# Interface edits to an antibody Fv against a DUF2493 domain-containing protein

Target, a DUF2493 domain-containing protein from a marine sediment metagenome: MKVGFTGTRQGMTDVQCARLELALKELGATEFHHGDCIGADFQAALIVQGMEGIKIVCHPPENPKFRANVPLRPGDTIFPTRHYIERNHDIVDACEHLLVAPLYNAETQRSGTWATYRYAVSRKLPITIIKR

Starting Fv: VH: QVQLQQSDAELVKPGASVKISCKASGYNTTYFHMHWVKQKPEQGLEWIGYIFPALGLTKYNEKFKGKATLTADKSSSTAYMQLNSLTSEDSAVYFCKMGYDEYWGQGTTLTVSS VL: DIVMTQSQKFMSTSLGNRVSVTCKASQNVLKQIAWFQQKPGQSPKTLIYSASKRHSGVPDRFTGSGSGTDFTLTINNVQSEDLAEYFCQQNMYYPDTFGGGTKLEIK

Predicted complex (target, then binder):
Amino acid sequence: MKVGFTGTRQGMTDVQCARLELALKELGATEFHHGDCIGADFQAALIVQGMEGIKIVCHPPENPKFRANVPLRPGDTIFPTRHYIERNHDIVDACEHLLVAPLYNAETQRSGTWATYRYAVSRKLPITIIKR
Amino acid sequence: QVQLQQSDAELVKPGASVKISCKASGYNTTYFHMHWVKQKPEQGLEWIGYIFPALGLTKYNEKFKGKATLTADKSSSTAYMQLNSLTSEDSAVYFCKMGYDEYWGQGTTLTVSS
Amino acid sequence: DIVMTQSQKFMSTSLGNRVSVTCKASQNVLKQIAWFQQKPGQSPKTLIYSASKRHSGVPDRFTGSGSGTDFTLTINNVQSEDLAEYFCQQNMYYPDTFGGGTKLEIK
Repeated sequence: MKVGFTGTRQGMTDVQCARLELALKELGATEFHHGDCIGADFQAALIVQGMEGIKIVCHPPENPKFRANVPLRPGDTIFPTRHYIERNHDIVDACEHLLVAPLYNAETQRSGTWATYRYAVSRKLPITIIKR
Repeated sequence: QVQLQQSDAELVKPGASVKISCKASGYNTTYFHMHWVKQKPEQGLEWIGYIFPALGLTKYNEKFKGKATLTADKSSSTAYMQLNSLTSEDSAVYFCKMGYDEYWGQGTTLTVSS
Repeated sequence: DIVMTQSQKFMSTSLGNRVSVTCKASQNVLKQIAWFQQKPGQSPKTLIYSASKRHSGVPDRFTGSGSGTDFTLTINNVQSEDLAEYFCQQNMYYPDTFGGGTKLEIK
């Protein structure tokens, strides 16, 4: 299963980190796509690095200030940088399931994480919310 | 080449505490789970828990809560396990194991003898 | 906790034979199974992860199969260096748990 991820620059709680790990196991993930952003993307990528059998696919942002630069393992992939909106759409379009780790459990209008969620809904992609 | 070097064997008295170290070379272990595993002679393996230094996470097998405390020194890529209130049941070989690539330390033998 | 059962504690075989080590989980663990080899006086060595994927440097004669609750490590063309104890482990749910081990003797 190709699994995409979106989360905030504020990061995940310990509970969200544990829930993410379990969700990836339950989905039978073989690929993990993330935005290489500071905060939640960084945390999630590090967790997946410790999970056997999951290839990491990195979709980095154009702005180097927010780029986490997660170290790559052999077999992991990094794409060219793109504008953050297009990069988020690429993640959704490349995957069969989206994991969303929001700052708040309720949807907000001015959240990049929730904007990616709304795009996935429009594409009828299955979604799991990694609640706080 | 990843190598996990554990501290030397320990012989201790009941009621004491011991701190076992696990130093990595070839990897910055702050970015990975470091697991700890107990093996008694002629018995199976038991998972104690892990520490994930970069994320500030620890997870314990409930059986070992209060017995084991996991810490790490990020600057030296060294993980530690402290075992408290030792009894003869704590006599075992203890391994550290990296969560990725599945490399194991050489083991540290702990003997608790009255 | 998930109980991992290796029903055969000892197996004996001859060089060149095929042997199968079995492991049963007390509940569904999907493909979250690893297999380890431990030679006398040594630390364990990972052979298989994700039920069927060989770890780096592991010979092709080691294969893993199964999903759900029933898992098998198969050793084809057994070699003298395969004298070891073999353990399964699930990592689907914490705590991680191990099978009791199967000792392979080579005649």

Numbering is sequential along each chain. Every statement about binding here reflects computed structures and outcomes, not experiments.

The target site combines hydrophobic helix residues (Leu22, Phe42, Leu46, Ile47), charged helix residues (Glu21, Lys25, Glu26) and loops bearing Glu52 and Arg73. The starting Fv is the first lead.

## Heavy Asp101Lys and light Met92Asp

With heavy Asp101Lys and light Met92Asp, predicted binding is much weaker. In the current lead, heavy Asp101 in CDR-H3 makes a backbone hydrogen bond to target Glu52, while light Met92 in CDR-L3 lies against target Lys25 and Glu26. The variant cannot be placed reliably, so repulsion between the new aspartate and target Glu26 is only a possibility.

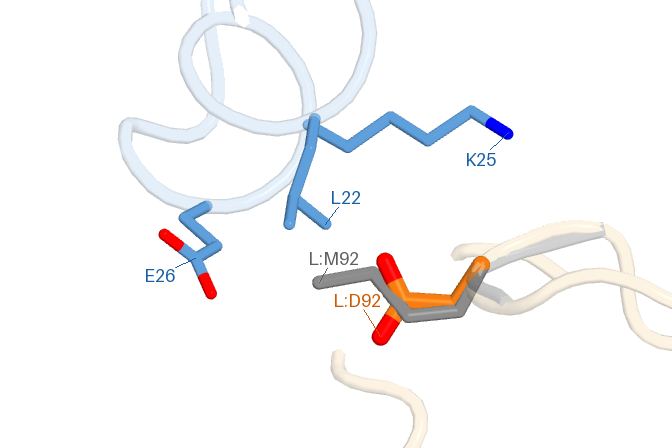
Light Met92Asp is overlaid on the earlier pose near target Lys25 and Glu26, with the old side chain gray, the new orange and the target blue. Dashes in these pictures mark polar contacts in a single prediction; the text goes by what most predictions agree on, which may be fewer bonds.

## Heavy Tyr100Arg and light Tyr93Asn

Heavy Tyr100Arg with light Tyr93Asn ranks worse. The original CDR3 rings contact target Arg73 and Leu22, respectively. The variant's pose is uncertain, but arginine could bring like charges together, and asparagine offers leucine little nonpolar surface.

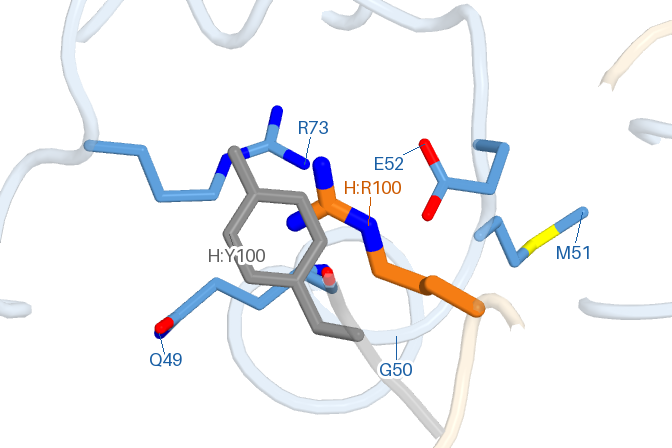
Heavy Tyr100Arg is overlaid on the earlier pose near target Glu52 and Arg73.

## Heavy Leu55Tyr and Asp101Tyr

Predicted affinity is far lower after heavy Leu55Tyr and Asp101Tyr. Heavy Leu55 in CDR-H2 fits against target Gln43 and Ile47, where a ring may be too bulky. Without a dependable pose, this cannot be separated from replacing the aspartate beside target Glu52.

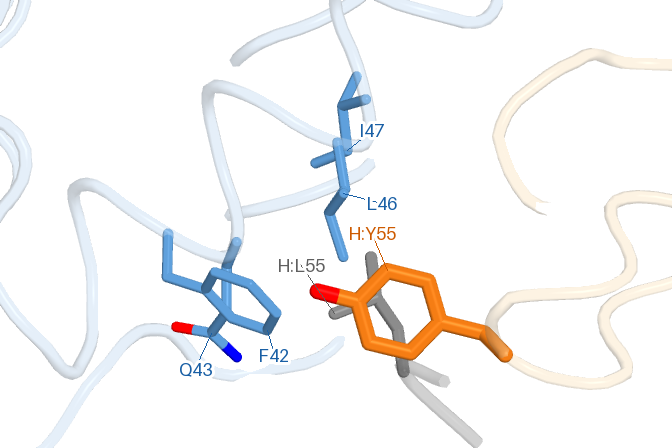
Heavy Leu55Tyr appears with target Gln43, Leu46 and Ile47.

## Light Met92Glu and Tyr93Arg

Light Met92Glu and Tyr93Arg together rank much worse. Both put charges where uncharged CDR-L3 residues cover target Leu22, Lys25 and Glu26. The new contacts are unresolved, though glutamate near target Glu26 and arginine against leucine are plausible mismatches.

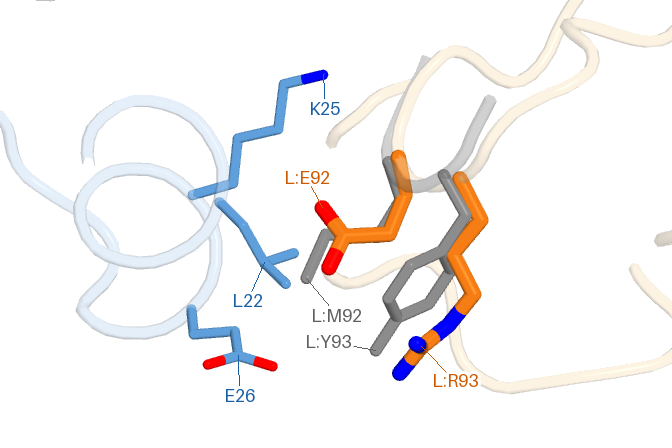
Light Met92Glu and Tyr93Arg are overlaid on the earlier pose near target Leu22, Lys25 and Glu26.

## Heavy Tyr31Trp and light Tyr93Phe

Combining heavy Tyr31Trp with light Tyr93Phe makes predicted binding far weaker. One edit enlarges the CDR-H1 ring on target Leu46, and the other removes a hydroxyl beside target Leu22. No reliable pose emerges, suggesting that aromatic character alone is insufficient at one or both positions.

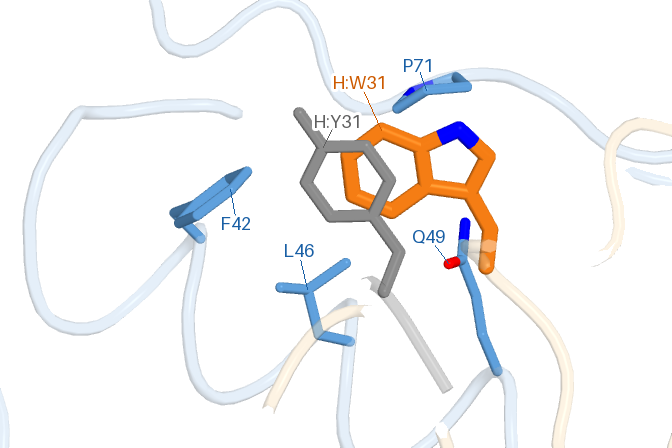
Heavy Tyr31Trp appears with target Phe42, Leu46 and Pro71.

## Heavy Tyr31Asn and Tyr100Trp

Heavy Tyr31Asn and Tyr100Trp give much lower predicted affinity. Asparagine may cover target Leu46 poorly, while tryptophan adds bulk where tyrosine meets target Arg73. The modelled placement is too doubtful to distinguish these explanations.

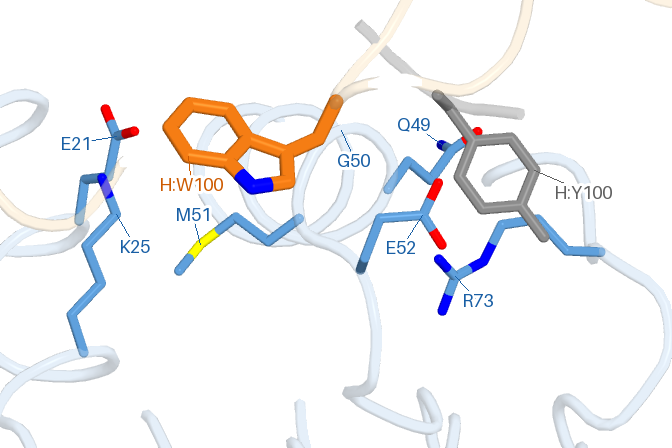
Heavy Tyr100Trp is overlaid on the earlier pose near target Gly50, Glu52 and Arg73.

## Heavy Leu55Arg and Gly99Asp

The variant carrying heavy Leu55Arg and Gly99Asp ranks far worse. Arginine replaces a nonpolar partner of target Ile47, and aspartate adds a side chain where CDR-H3 just grazes target Gly50. Either charge could be costly to bury, although the geometry is unsettled.

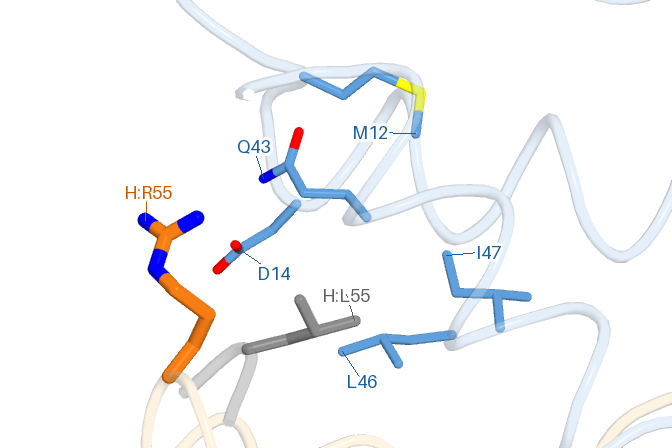
Heavy Leu55Arg is overlaid on the earlier pose near target Asp14, Gln43 and Ile47.

## Light Asn91Trp and Tyr93Arg

Predicted binding is much weaker with light Asn91Trp and Tyr93Arg. The current lead has a backbone hydrogen bond from light Asn91 to target Lys25. Tryptophan might crowd that contact, and arginine may suit target Leu22 poorly, but no trustworthy pose supports either idea.

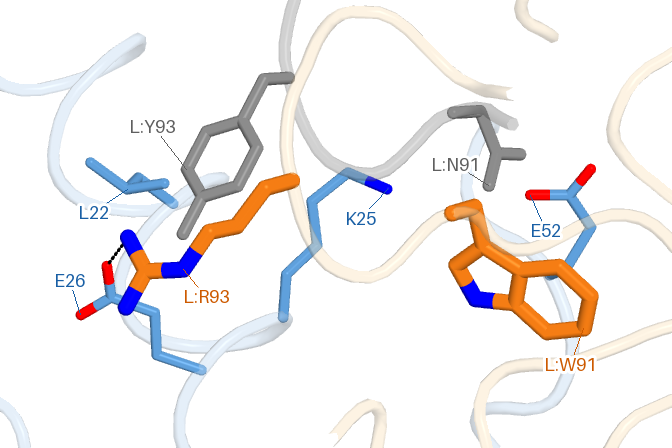
Light Asn91Trp and Tyr93Arg appear with target Leu22, Lys25 and Glu52.

## Light Tyr49Met and Tyr94Lys

Light Tyr49Met and Tyr94Lys leave predicted affinity essentially unchanged. The framework methionine retains tyrosine's contact with target Glu52. In CDR-L3, lysine gives up the hydrogen bond and packing with target Glu21 and sits near the like charge of target Lys25.

Elsewhere, heavy Phe32 leaves target Gln49, but heavy Tyr100 gains contact with target Gly50 and Met51, and light Ser50 hydrogen-bonds to target Glu52. Gains and losses may cancel. The starting Fv remains the current lead.

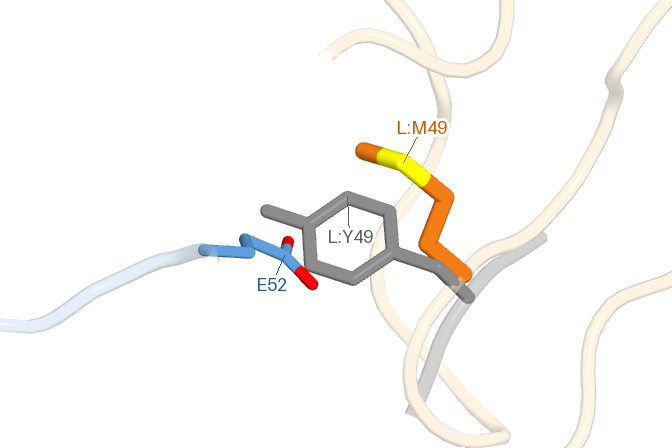
Light Tyr49Met appears beside target Glu52, with the old binder overlaid on the new pose.

## Heavy Tyr31Arg and light Asn91Asp

Pairing heavy Tyr31Arg with light Asn91Asp lowers predicted affinity sharply. The edits remove the ring on target Leu46 and make the residue bonded to target Lys25 acidic. Lost packing or repulsion from target Glu52 could contribute, though the variant has no clear binding mode.

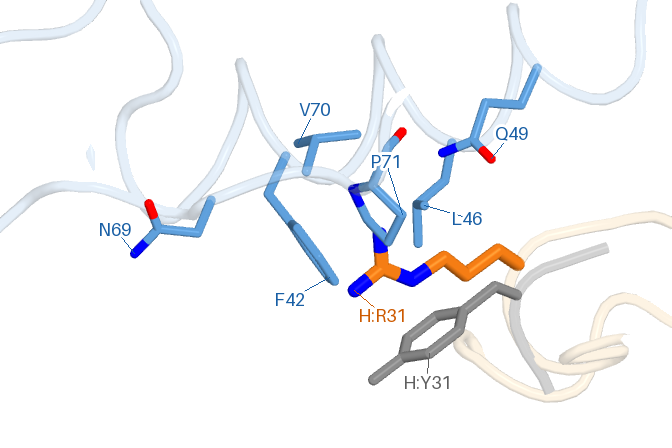
Heavy Tyr31Arg is overlaid on the earlier pose near target Phe42, Leu46 and Pro71.

## Light Gln32Tyr and Asn91Arg

With light Gln32Tyr and Asn91Arg, predicted binding is much stronger, and this variant becomes the current lead. In CDR-L1, glutamine simply rests against target Lys25, whereas tyrosine also hydrogen-bonds to its backbone and reaches target Glu52. Light Arg91 keeps the backbone hydrogen bond to target Lys25 and adds a salt bridge to target Glu52.

Light Ser50 also gains hydrogen bonds to that glutamate, and heavy Tyr31 meets target Pro71, while heavy Phe32 loses target Gln49. Gripping helix and loop together probably explains the gain, but neither edit can be credited alone.

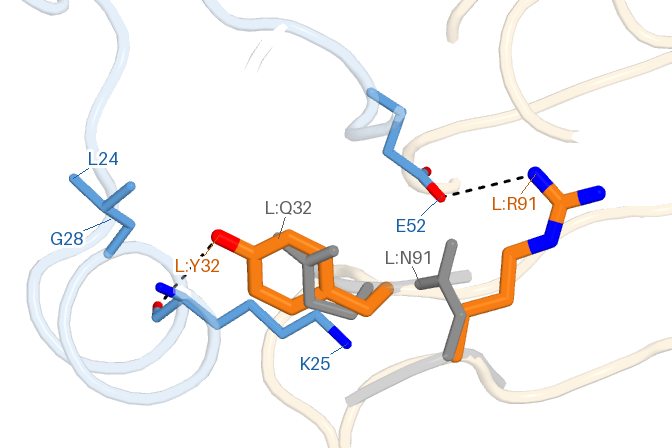
Light Gln32Tyr and Asn91Arg appear with target Lys25 and Glu52.

## Light Tyr32Phe and Tyr94Phe

Light Tyr32Phe with Tyr94Phe ranks far worse than the current lead. Both rings remain but lose their hydroxyls. The tyrosines' hydrogen bonds, to the target Lys25 backbone and target Glu21 respectively, may therefore matter, though the uncertain pose cannot show which.

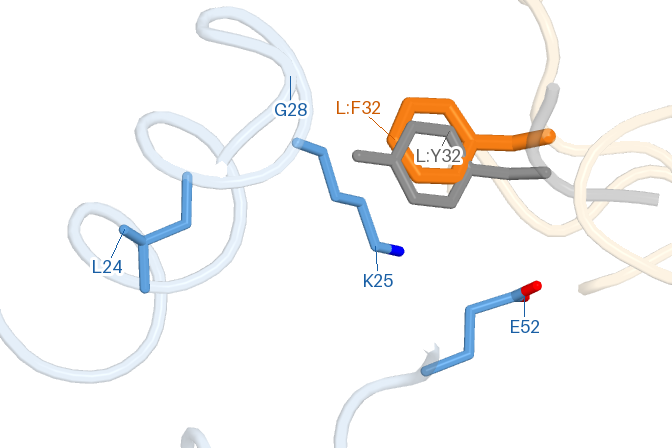
Light Tyr32Phe appears with target Lys25 and Glu52.

## Light Lys53Phe and Tyr94Ile

Predicted affinity is much lower for light Lys53Phe with Tyr94Ile. The CDR-L2 lysine only brushes target Gly53, and isoleucine cannot reproduce tyrosine's hydrogen bond to target Glu21. Yet the variant containing light Tyr94Lys loses that bond without net cost. With no convincing pose here, the cause stays open.

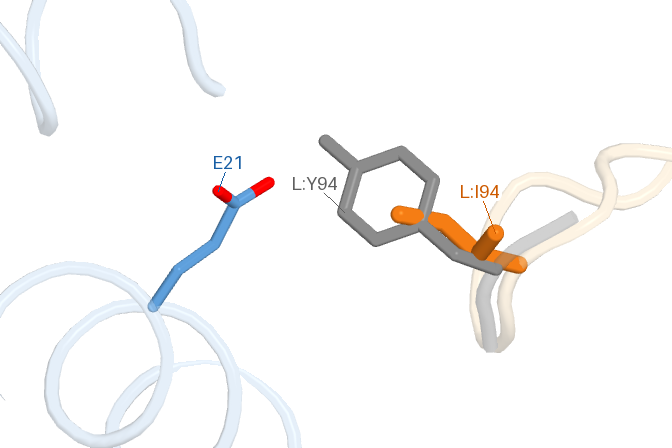
Light Tyr94Ile appears with target Glu21.

## Heavy His33Lys and Tyr100Gly

Heavy His33Lys and Tyr100Gly give higher predicted affinity, and both are carried forward. Both original residues lie against target Gly50. The CDR-H1 lysine now forms a salt bridge with target Glu21, while glycine only skims target Gln49 and Gly50.

Target Gln49 gains a backbone hydrogen bond from heavy Tyr31 and contact with heavy Phe32, and heavy Phe52 reaches target Ile47. Removing the ring may let neighbouring loops settle closer, an effect inseparable here from the salt bridge.

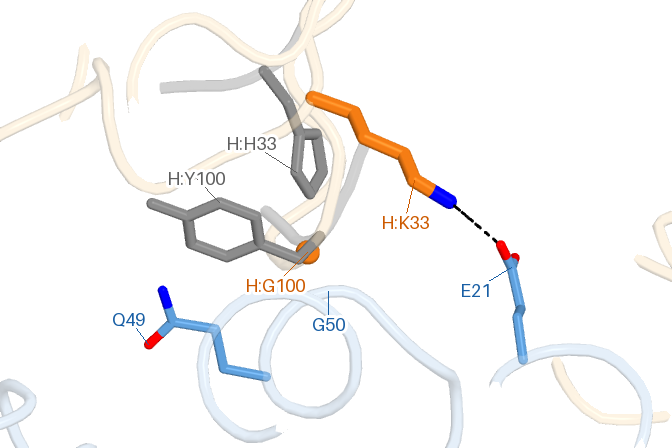
Heavy Tyr100Gly and His33Lys appear with target Glu21, Gln49 and Gly50.

## Heavy Phe52Leu and Asp101Tyr

Heavy Phe52Leu with Asp101Tyr ranks better and becomes the current lead. In CDR-H2, leucine retains phenylalanine's contacts with target Leu46 and Ile47. Heavy Asp101 has no stable target partner by this stage, and tyrosine merely grazes target Arg73 and Pro74. These contacts do not clearly explain the gain.

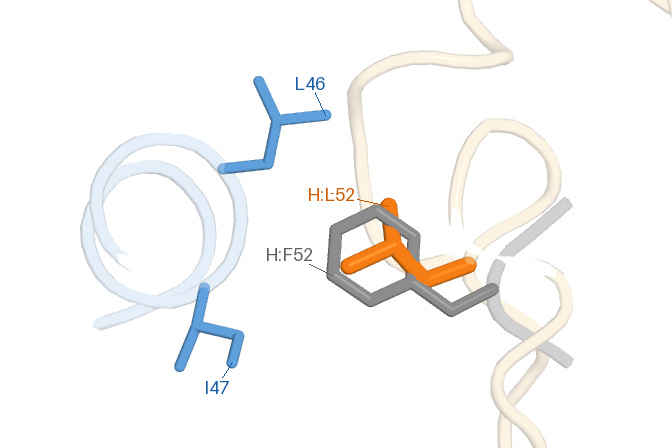
Heavy Phe52Leu appears with target Leu46 and Ile47.

## The resulting design and the target's preferences

The best design combines light Gln32Tyr and Asn91Arg with heavy His33Lys, Phe52Leu, Tyr100Gly and Asp101Tyr. Its predicted binding is far stronger than the starting Fv's.

Final Fv: VH: QVQLQQSDAELVKPGASVKISCKASGYNTTYFKMHWVKQKPEQGLEWIGYILPALGLTKYNEKFKGKATLTADKSSSTAYMQLNSLTSEDSAVYFCKMGGYEYWGQGTTLTVSS VL: DIVMTQSQKFMSTSLGNRVSVTCKASQNVLKYIAWFQQKPGQSPKTLIYSASKRHSGVPDRFTGSGSGTDFTLTINNVQSEDLAEYFCQQRMYYPDTFGGGTKLEIK

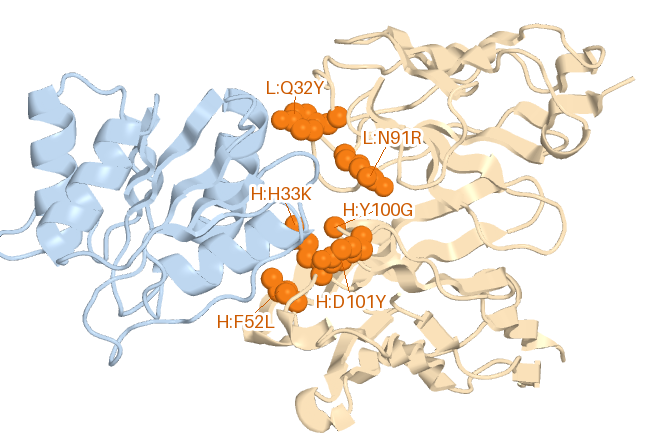
The final complex shows the target in pale blue, the binder in pale orange and side chains differing from the start as orange spheres.

The predictions favor positive side chains placed to reach the target's glutamates: light Arg91 for Glu52 and heavy Lys33 for Glu21. Hydrogen-bonding partners support them, with light Tyr32 at the target Lys25 backbone, light Ser50 at target Glu52 and light Tyr94 at target Glu21. The hydrophobic patch around target Leu46 suits heavy Tyr31, Leu52 and Leu55, while light Met92 and Tyr93 cover the helix bearing target Leu22. Heavy position 100 needs no ring when paired with heavy Lys33.

Because all edits come in pairs, the cautions are tentative. The predictions disfavor charges at heavy 55 or light 92 and 93, replacing heavy Tyr31 or light Tyr93, and removing the hydroxyls of light Tyr32 and Tyr94 together.